Minibinder changes against an Actinomadura DUF4352 domain, design by design

The target is a DUF4352 domain-containing protein from Actinomadura, possibly just one domain of it.

Target sequence: MTPPGQTSPGSSRPTPSPSLVENNGTLESPLSDFKASVLGVSWATTLTDPQNGTTKPKGRYLLVRLALRNITKHPTHPPAHLSLHTADASEYAPEWDQTFGQTVLVGRGKVNDLNPGARTTLVLVYDIPAGTKPKAVAELKL

Starting 87-residue minibinder: MIEEIAKILLSLWRETAGKGIYVKDSVLIEEFSKRLRKRFPQISDEKVKIMSIWIVNIISTKKYSEKEIIEQVEKFLNRFKNYFFGN

All the structures and outcomes below are computed predictions, and none has been tested at the bench.

1. The first design made two changes to the starting binder, T61S in helix 3 and F80Y in helix 4. Carrying T61S + F80Y, the complex with the target was predicted to be more stable than the starting one, so this became the current lead. Thr61 had packed against the target's Trp96, while Ser61 only brushed Ala80, Ala93 and Trp96. Tyr80 kept Phe80's packing on Asp97, Phe100, Gly101 and Leu105, and added hydrogen bonds to Asn52 and to the backbone of Asp97 and Gly101. The likely benefit is the tyrosine hydroxyl, which lets an aromatic ring also serve polar neighbors, though the two changes weren't separated.

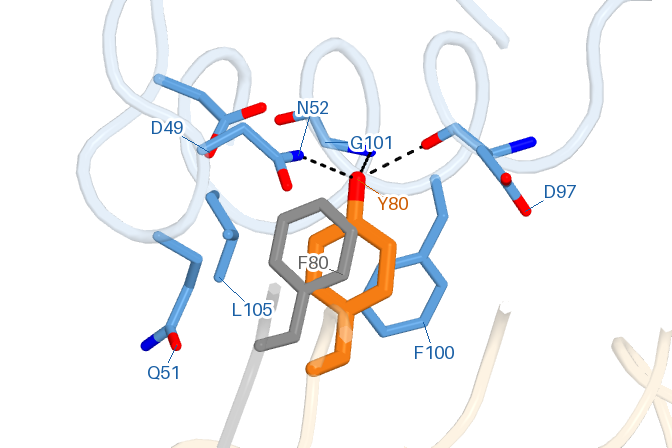
Close-up of F80Y, old side chain gray and new one orange, with target residues including Asn52, Asp97 and Phe100 in blue. Each close-up shows one of several predicted models, with close polar atoms joined by dashes; the text goes by what most predictions agree on, which may be fewer bonds.

2. Next came a single change in the middle of helix 3, W54M. Upon W54M, the complex was predicted to form more readily than the current lead, and the change was kept. Trp54 had packed on the target's Trp96, Thr99, Phe100 and Val111. Met54 still covered Trp96, Phe100 and Val111, but gave up Thr99, and nearby Ile58 lost its packing on Trp96. Fewer contacts with a better outcome suggests that a slimmer, more flexible hydrophobic side chain suits this patch better than a bulky ring.

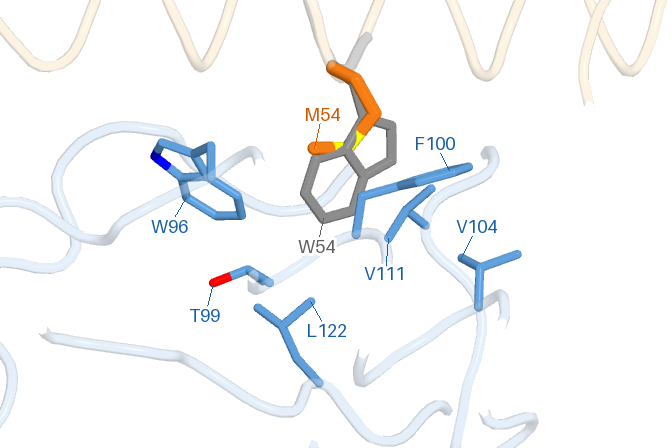
Close-up of W54M beside the target's Trp96, Phe100 and Val111.

3. This design paired K49R in helix 3 with R79S in helix 4. The K49R + R79S form of the binder was predicted to grip the target more tightly than the current lead, and it took over as lead. Arg49 kept the salt bridge that Lys49 had made with the target's Asp113. At 79, arginine had packed on Asn52 and bonded to it through its backbone; Ser79 made a hydrogen bond to Asn52 with its side chain instead. Tyr80 also gained a hydrogen bond to Asp49. Perhaps a short polar residue at 79 is enough for Asn52, but the pair can't be split.

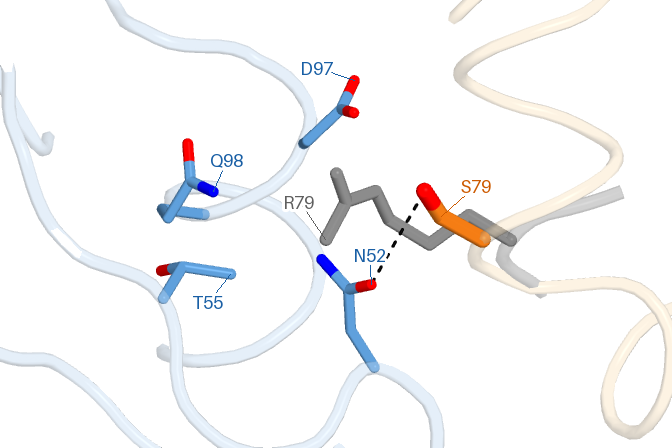
Close-up of R79S near the target's Asn52 and Asp97.

4. The next pair was A17L in helix 1 and R49Y in helix 3. Carrying A17L + R49Y, the complex was predicted to be less stable than the current lead, which stayed as it was. Ala17 had packed on the target's Ser19, but Leu17 found no lasting contact. Tyr49 packed on Asn112 and Asp113 and kept a hydrogen bond to Asp113, yet the salt bridge was gone. A neutral side chain can't offer the charge attraction that Lys or Arg gives an aspartate, which may be part of the cost.

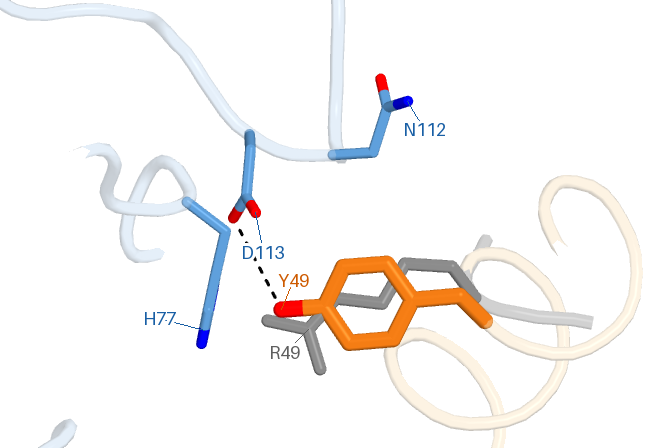
Close-up of R49Y beside the target's His77, Asn112 and Asp113.

5. Here S61T and S79R put back the starting residues at both positions. Upon S61T + S79R, the complex was predicted to form less readily than the current lead, so neither change was kept. Thr61 packed on the target's Ala93. Arg79 formed a salt bridge with Asp97 and packed on Asn52, but Ser79's side-chain hydrogen bond to Asn52 was replaced by one from the backbone. Tyr80 also lost its bond to Asp49. One reading is that the extra charge pair didn't repay the polar contacts that were disturbed.

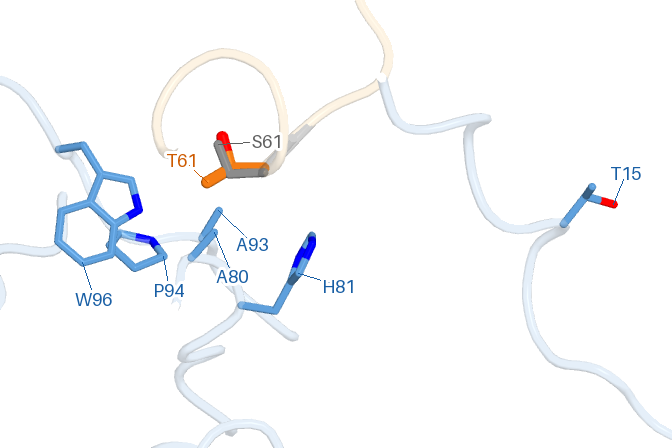
Close-up of S61T near the target's Ala80, Ala93 and Trp96.

6. S61T was tried again, this time with I21Q in the loop between helices 1 and 2. The I21Q + S61T form was predicted to grip the target less tightly than the current lead, which carried on unchanged. Residue 21 had no lasting contact with the target as either Ile or Gln. Thr61 again packed on Ala93, and Tyr22 let go of Ser19. These small shifts don't really explain the result, and nothing here says which change was responsible.

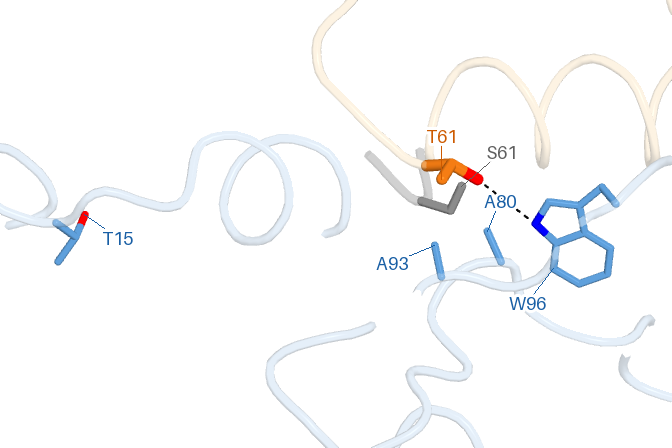
Close-up of S61T with the target's Thr15, Ala80, Ala93 and Trp96.

7. I53V in helix 3 was combined with Y80W in helix 4. Carrying I53V + Y80W, the complex was predicted to be far less stable than the current lead, and both changes were dropped. Val53 held on to the target's His77 but exchanged Asn112 for Val111. Trp80 still packed on Gln51, Asn52, Asp97, Phe100, Gly101 and Leu105, and bonded to Asp97, but the hydrogen bond to Asp49 disappeared. So did Lys75's salt bridge with Asp97 and Met54's packing on Trp96. Tryptophan has no hydroxyl, so it probably can't match tyrosine's polar contacts here.

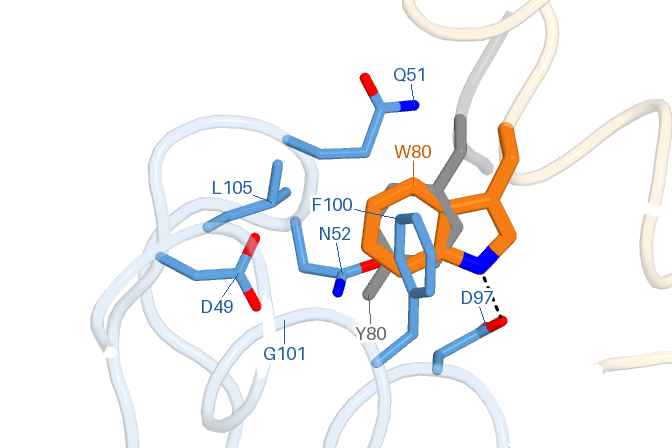
Close-up of Y80W among the target's Asp49, Asn52, Asp97 and Phe100.

8. Two aromatic residues of helix 4 changed together, F76W and Y83Q. Upon F76W + Y83Q, the complex was predicted to form far less readily than the current lead, which was retained. In the lead, Phe76 packed on the target's Asp97 and Phe100, while Tyr83 packed on Gln51, Phe100 and Leu105 and made a backbone hydrogen bond to Gln51. Neither new side chain was placed reliably enough to read its contacts. Swapping an aromatic ring for a polar amide at 83 plausibly hurts next to Phe100 and Leu105, but Trp76 may share the blame.

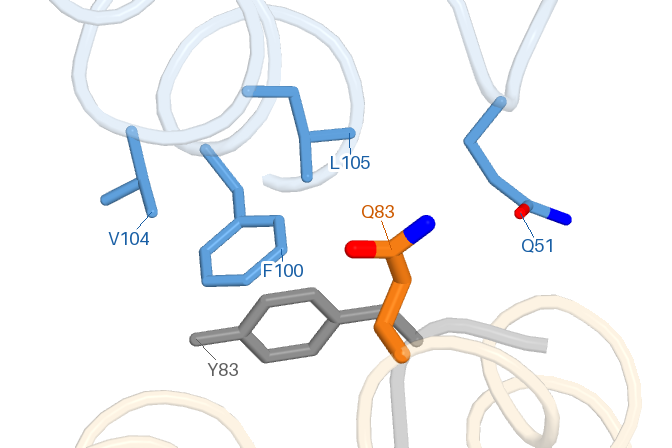
Close-up of Y83Q near the target's Gln51, Phe100 and Leu105.

9. S61G, late in helix 3, was joined by K62A in the loop just after it. The S61G + K62A form was predicted to grip the target less tightly than the current lead, so the lead didn't move. Ser61 had only light touches with the target's Ala80, Ala93 and Trp96, and Gly61 kept just the one to Ala93. Residue 62 stayed marginal, near Ser17 before and Ser17 and Ser19 after. With so little contact at stake, glycine's extra backbone flexibility near the helix end is one possible cause.

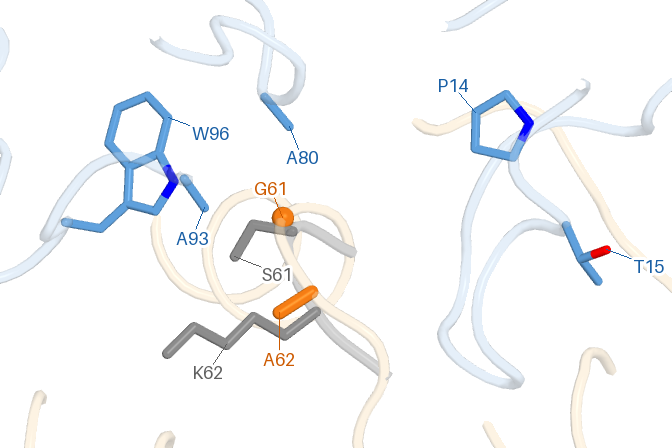
Close-up of S61G and K62A near the target's Ala80, Ala93 and Trp96.

10. This design put tyrosine at two hydrophobic positions, I50Y in helix 3 and F76Y in helix 4. Carrying I50Y + F76Y, the complex was predicted to be far less stable than the current lead, and the changes were abandoned. Ile50 had packed on the target's Phe100 and Asn112, and Phe76 on Asp97 and Phe100. The model couldn't settle either tyrosine, so there are no new contacts to compare. The added bulk and hydroxyl groups may fit poorly around Phe100, though the pair leaves it open which position mattered more.

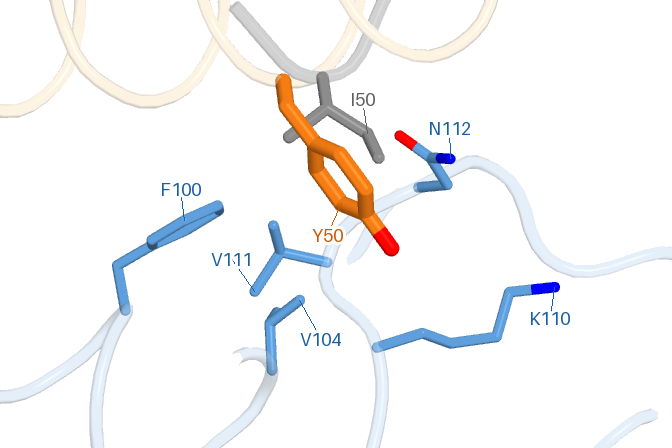
Close-up of I50Y beside the target's Phe100, Val111 and Asn112.

11. Y22F, in the loop before helix 2, was tested alone. Upon Y22F, the complex was predicted to form about as readily as the current lead, which was left in place. Tyr22 had packed on the target's Pro18, Ser19 and Asn23, whereas Phe22 had no steady partner. Losing all of that without a clear penalty suggests that contact in this spot contributes little.

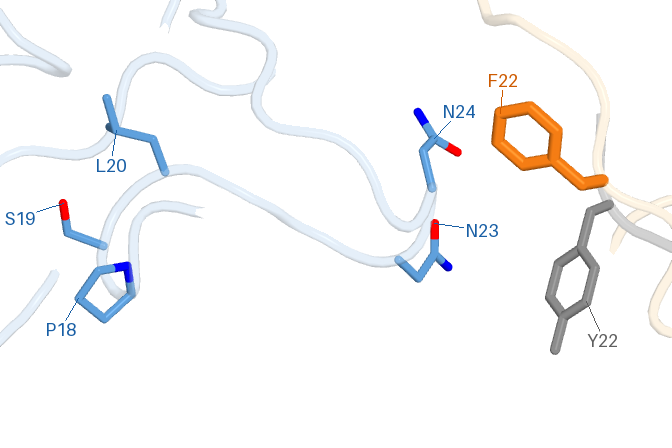
Close-up of Y22F near the target's Pro18, Ser19 and Asn23.

12. M54F in helix 3 went in with S79K in helix 4. The M54F + S79K form was predicted to grip the target less tightly than the current lead, and wasn't adopted. Phe54 kept Phe100 and Val111 and added Thr99 and Val104, but lost the target's Trp96. Lys79 packed on Asn52 and formed a salt bridge with Asp97, while Lys75 lost its own salt bridge with that same aspartate. The new charge pair thus seems to have replaced an old one rather than added to it.

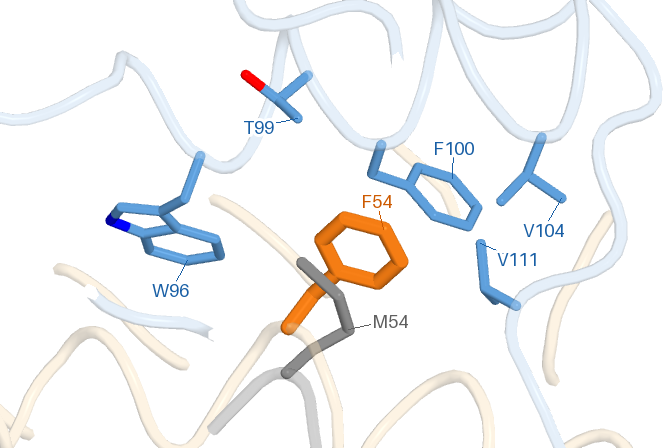
Close-up of M54F with the target's Trp96, Phe100, Val104 and Val111.

13. I29Y in helix 2 was paired with F76V in helix 4. Carrying I29Y + F76V, the complex was predicted to be far less stable than the current lead, so the lead stood. Ile29 had packed on the target's His77, and Phe76 on Asp97 and Phe100. Both replacements ended up with uncertain placements. Valine is smaller than phenylalanine and has no ring, so it probably covers Phe100 less well, but Tyr29 could also have contributed.

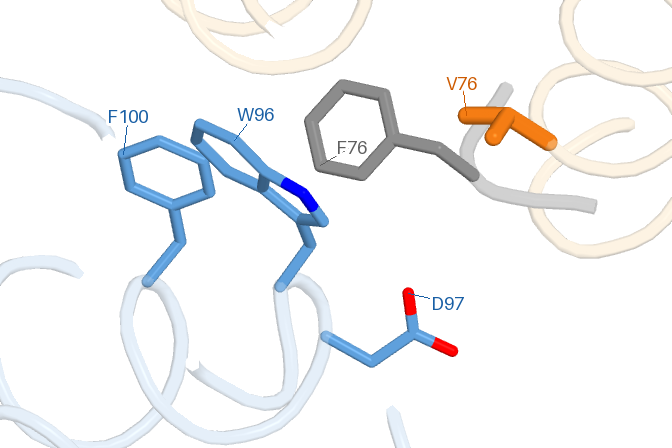
Close-up of F76V near the target's Trp96, Asp97 and Phe100.

14. S26E, in helix 2, was combined with another S61T. Upon S26E + S61T, the complex was predicted to form more readily than the current lead, and this design replaced it. Ser26 had no lasting contact, while Glu26 made a hydrogen bond to the target's His77. Thr61 now packed on Ala80 and His81, and Lys62 gained a salt bridge with Glu95. Glutamate's longer, polar side chain plausibly gives helix 2 a hold on His77. S61T had been in two weaker pairs before, so its own share is unclear.

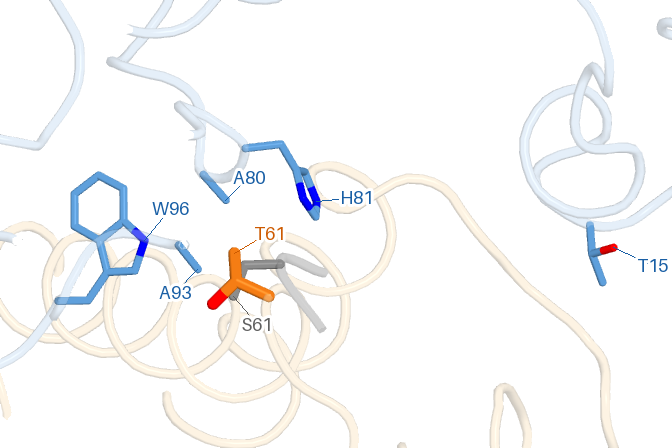
Close-up of S61T near the target's Ala80, His81 and Ala93.

15. Next were S60K, near the end of helix 3, and Y80L in helix 4. The S60K + Y80L form was predicted to grip the target less tightly than the current lead, and both changes were set aside. Lys60 packed on the target's His81 and made a backbone hydrogen bond to Asn24. Leu80 kept only Gln51 and Phe100, losing Tyr80's hydrogen bonds to Asp49 and to the backbone of Asp97. Asn57 gained bonds to the backbone of Ala80 and His81, apparently not enough to compensate. Leucine's lack of any polar group is a likely weakness here.

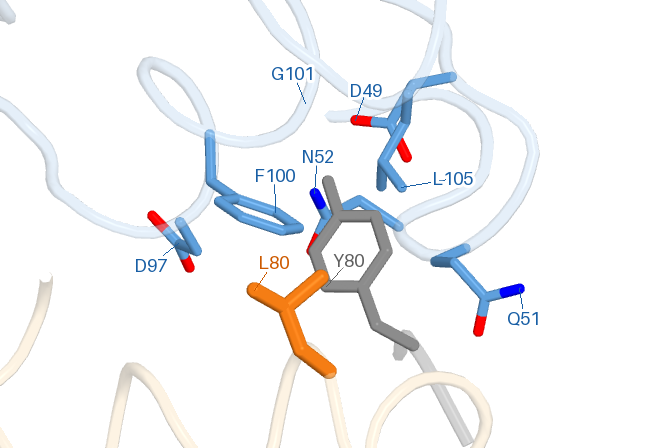
Close-up of Y80L among the target's Asp49, Gln51, Asp97 and Phe100.

16. Y22D in the loop before helix 2 was joined by N82F in helix 4. Carrying Y22D + N82F, the complex was predicted to be about as stable as the current lead, which was kept. Tyr22 had made only slight contact with the target's Glu22, and Asp22 made none that lasted. Phe82 packed on Gln51, which Asn82 had merely grazed. Neither position seems to carry much of the interface, though opposing small effects could be hidden in the pair.

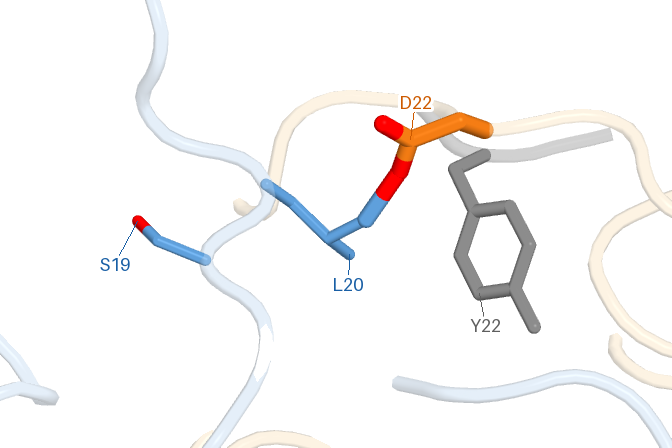
Close-up of Y22D near the target's Ser19 and Leu20, with the old binder laid onto the new pose.

17. Y83M in helix 4 was a single change. Upon Y83M, the complex was predicted to form far less readily than the current lead, so Tyr83 stayed. Tyr83 had packed on the target's Phe100, Val104 and Leu105. Met83 kept only Phe100, although the backbone hydrogen bond to Gln51 survived. Thr61 also lost its packing on His81. Since nothing else was changed, the drop belongs to this position, and the loss of a broad aromatic ring is the likeliest reason.

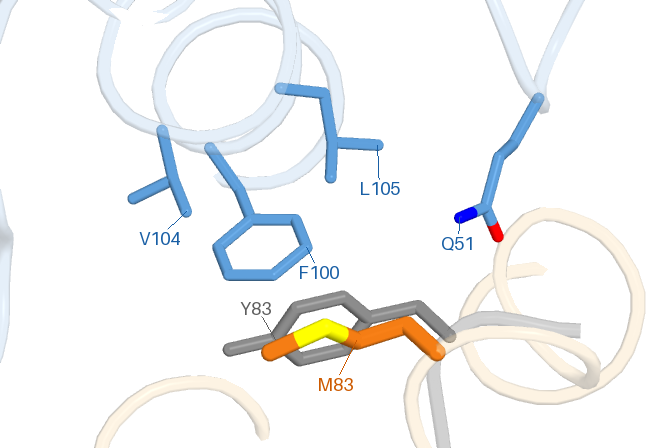
Close-up of Y83M with the target's Gln51, Phe100, Val104 and Leu105.

18. Y22F returned, now with E26S, which restored the starting serine in helix 2. The Y22F + E26S form was predicted to grip the target less tightly than the current lead, which remained. Phe22 packed on the target's Pro14 and Glu22. Ser26 lost the hydrogen bond to His77, and with it went Thr61's packing on Ala80 and His81 and Lys62's salt bridge with Glu95. Y22F alone had made little difference in an earlier lead, so the loss of Glu26 is the more probable cause.

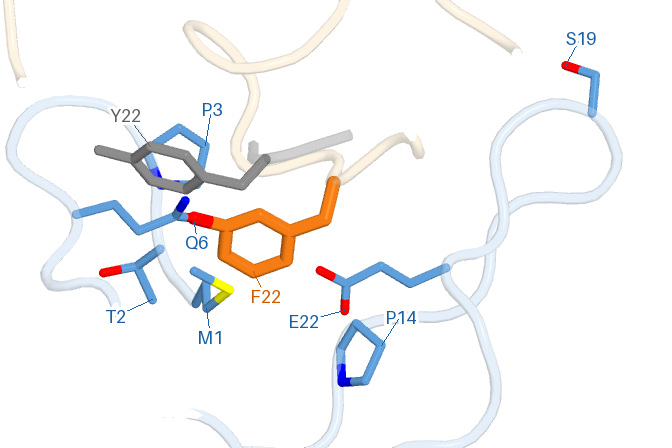
Close-up of Y22F near the target's Pro14, Ser19 and Glu22.

19. This design combined V27S in helix 2 with N57E in helix 3. Carrying V27S + N57E, the complex was predicted to be far less stable than the current lead, and neither change was carried forward. Residue 27 had no steady target contact before or after. Glu57 made hydrogen bonds to the target's His77 and His81 and packed more widely than Asn57, but Glu26 lost its bond to His77 and Thr61 its packing on Ala80 and His81. Two glutamates may have competed for one histidine, though that hardly accounts for so large a drop.

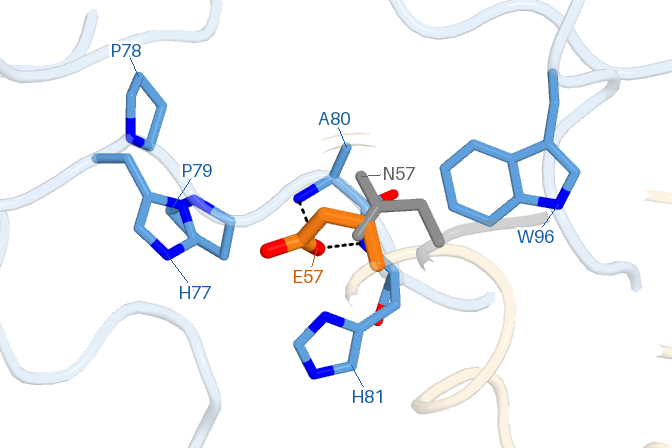
Close-up of N57E with the target's His77, Ala80, His81 and Trp96.

The best design overall was number 14, predicted to be far better than the starting binder. It differs from the start by S26E, K49R, W54M, R79S and F80Y; residue 61 is back to threonine.

Final binder: MIEEIAKILLSLWRETAGKGIYVKDEVLIEEFSKRLRKRFPQISDEKVRIMSIMIVNIISTKKYSEKEIIEQVEKFLNSYKNYFFGN

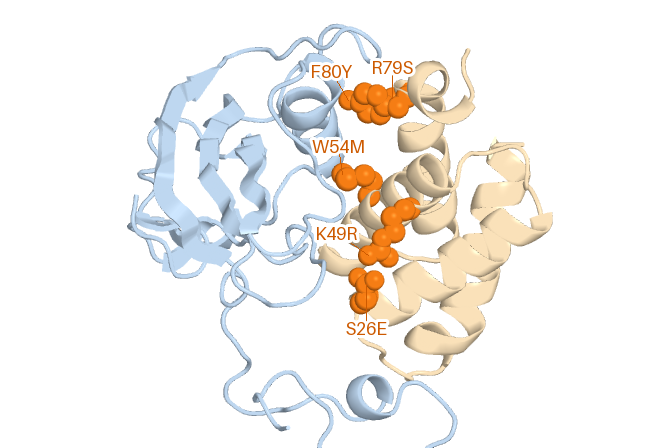
The whole final complex, target pale blue and binder pale orange, with the side chains that differ from the start as orange spheres.

What this target wants, as far as the predictions go, is an aromatic, partly polar helix 4 set against Phe100 and its neighbors. Position 83 is the clearest case: keep tyrosine, because methionine alone cost a great deal. At 80, tyrosine is favored over Phe, Trp and Leu, since it combines a ring with hydrogen bonds, although each comparison included a second change. Phenylalanine looks best at 76, where Trp, Tyr and Val all appeared in much weaker pairs. At 79, a small polar serine is favored over Arg or Lys, again only from paired designs.

On helix 3, position 54 favors methionine over tryptophan, and phenylalanine did no better in a pair. Position 49 should stay positively charged to face Asp113, and Asn57 is safer than glutamate. On helix 2, Glu26 is favored for its bond to His77. Residue 61 remains unsettled, as threonine appeared in both stronger and weaker pairs. The loop position 22 seems tolerant.

The things to avoid are trading helix 4's aromatic residues for polar or smaller ones, giving up the positive charge at 49, and judging a change by its number of contacts. Trp54 and Glu57 both touched more of the target than the residues favored in their places.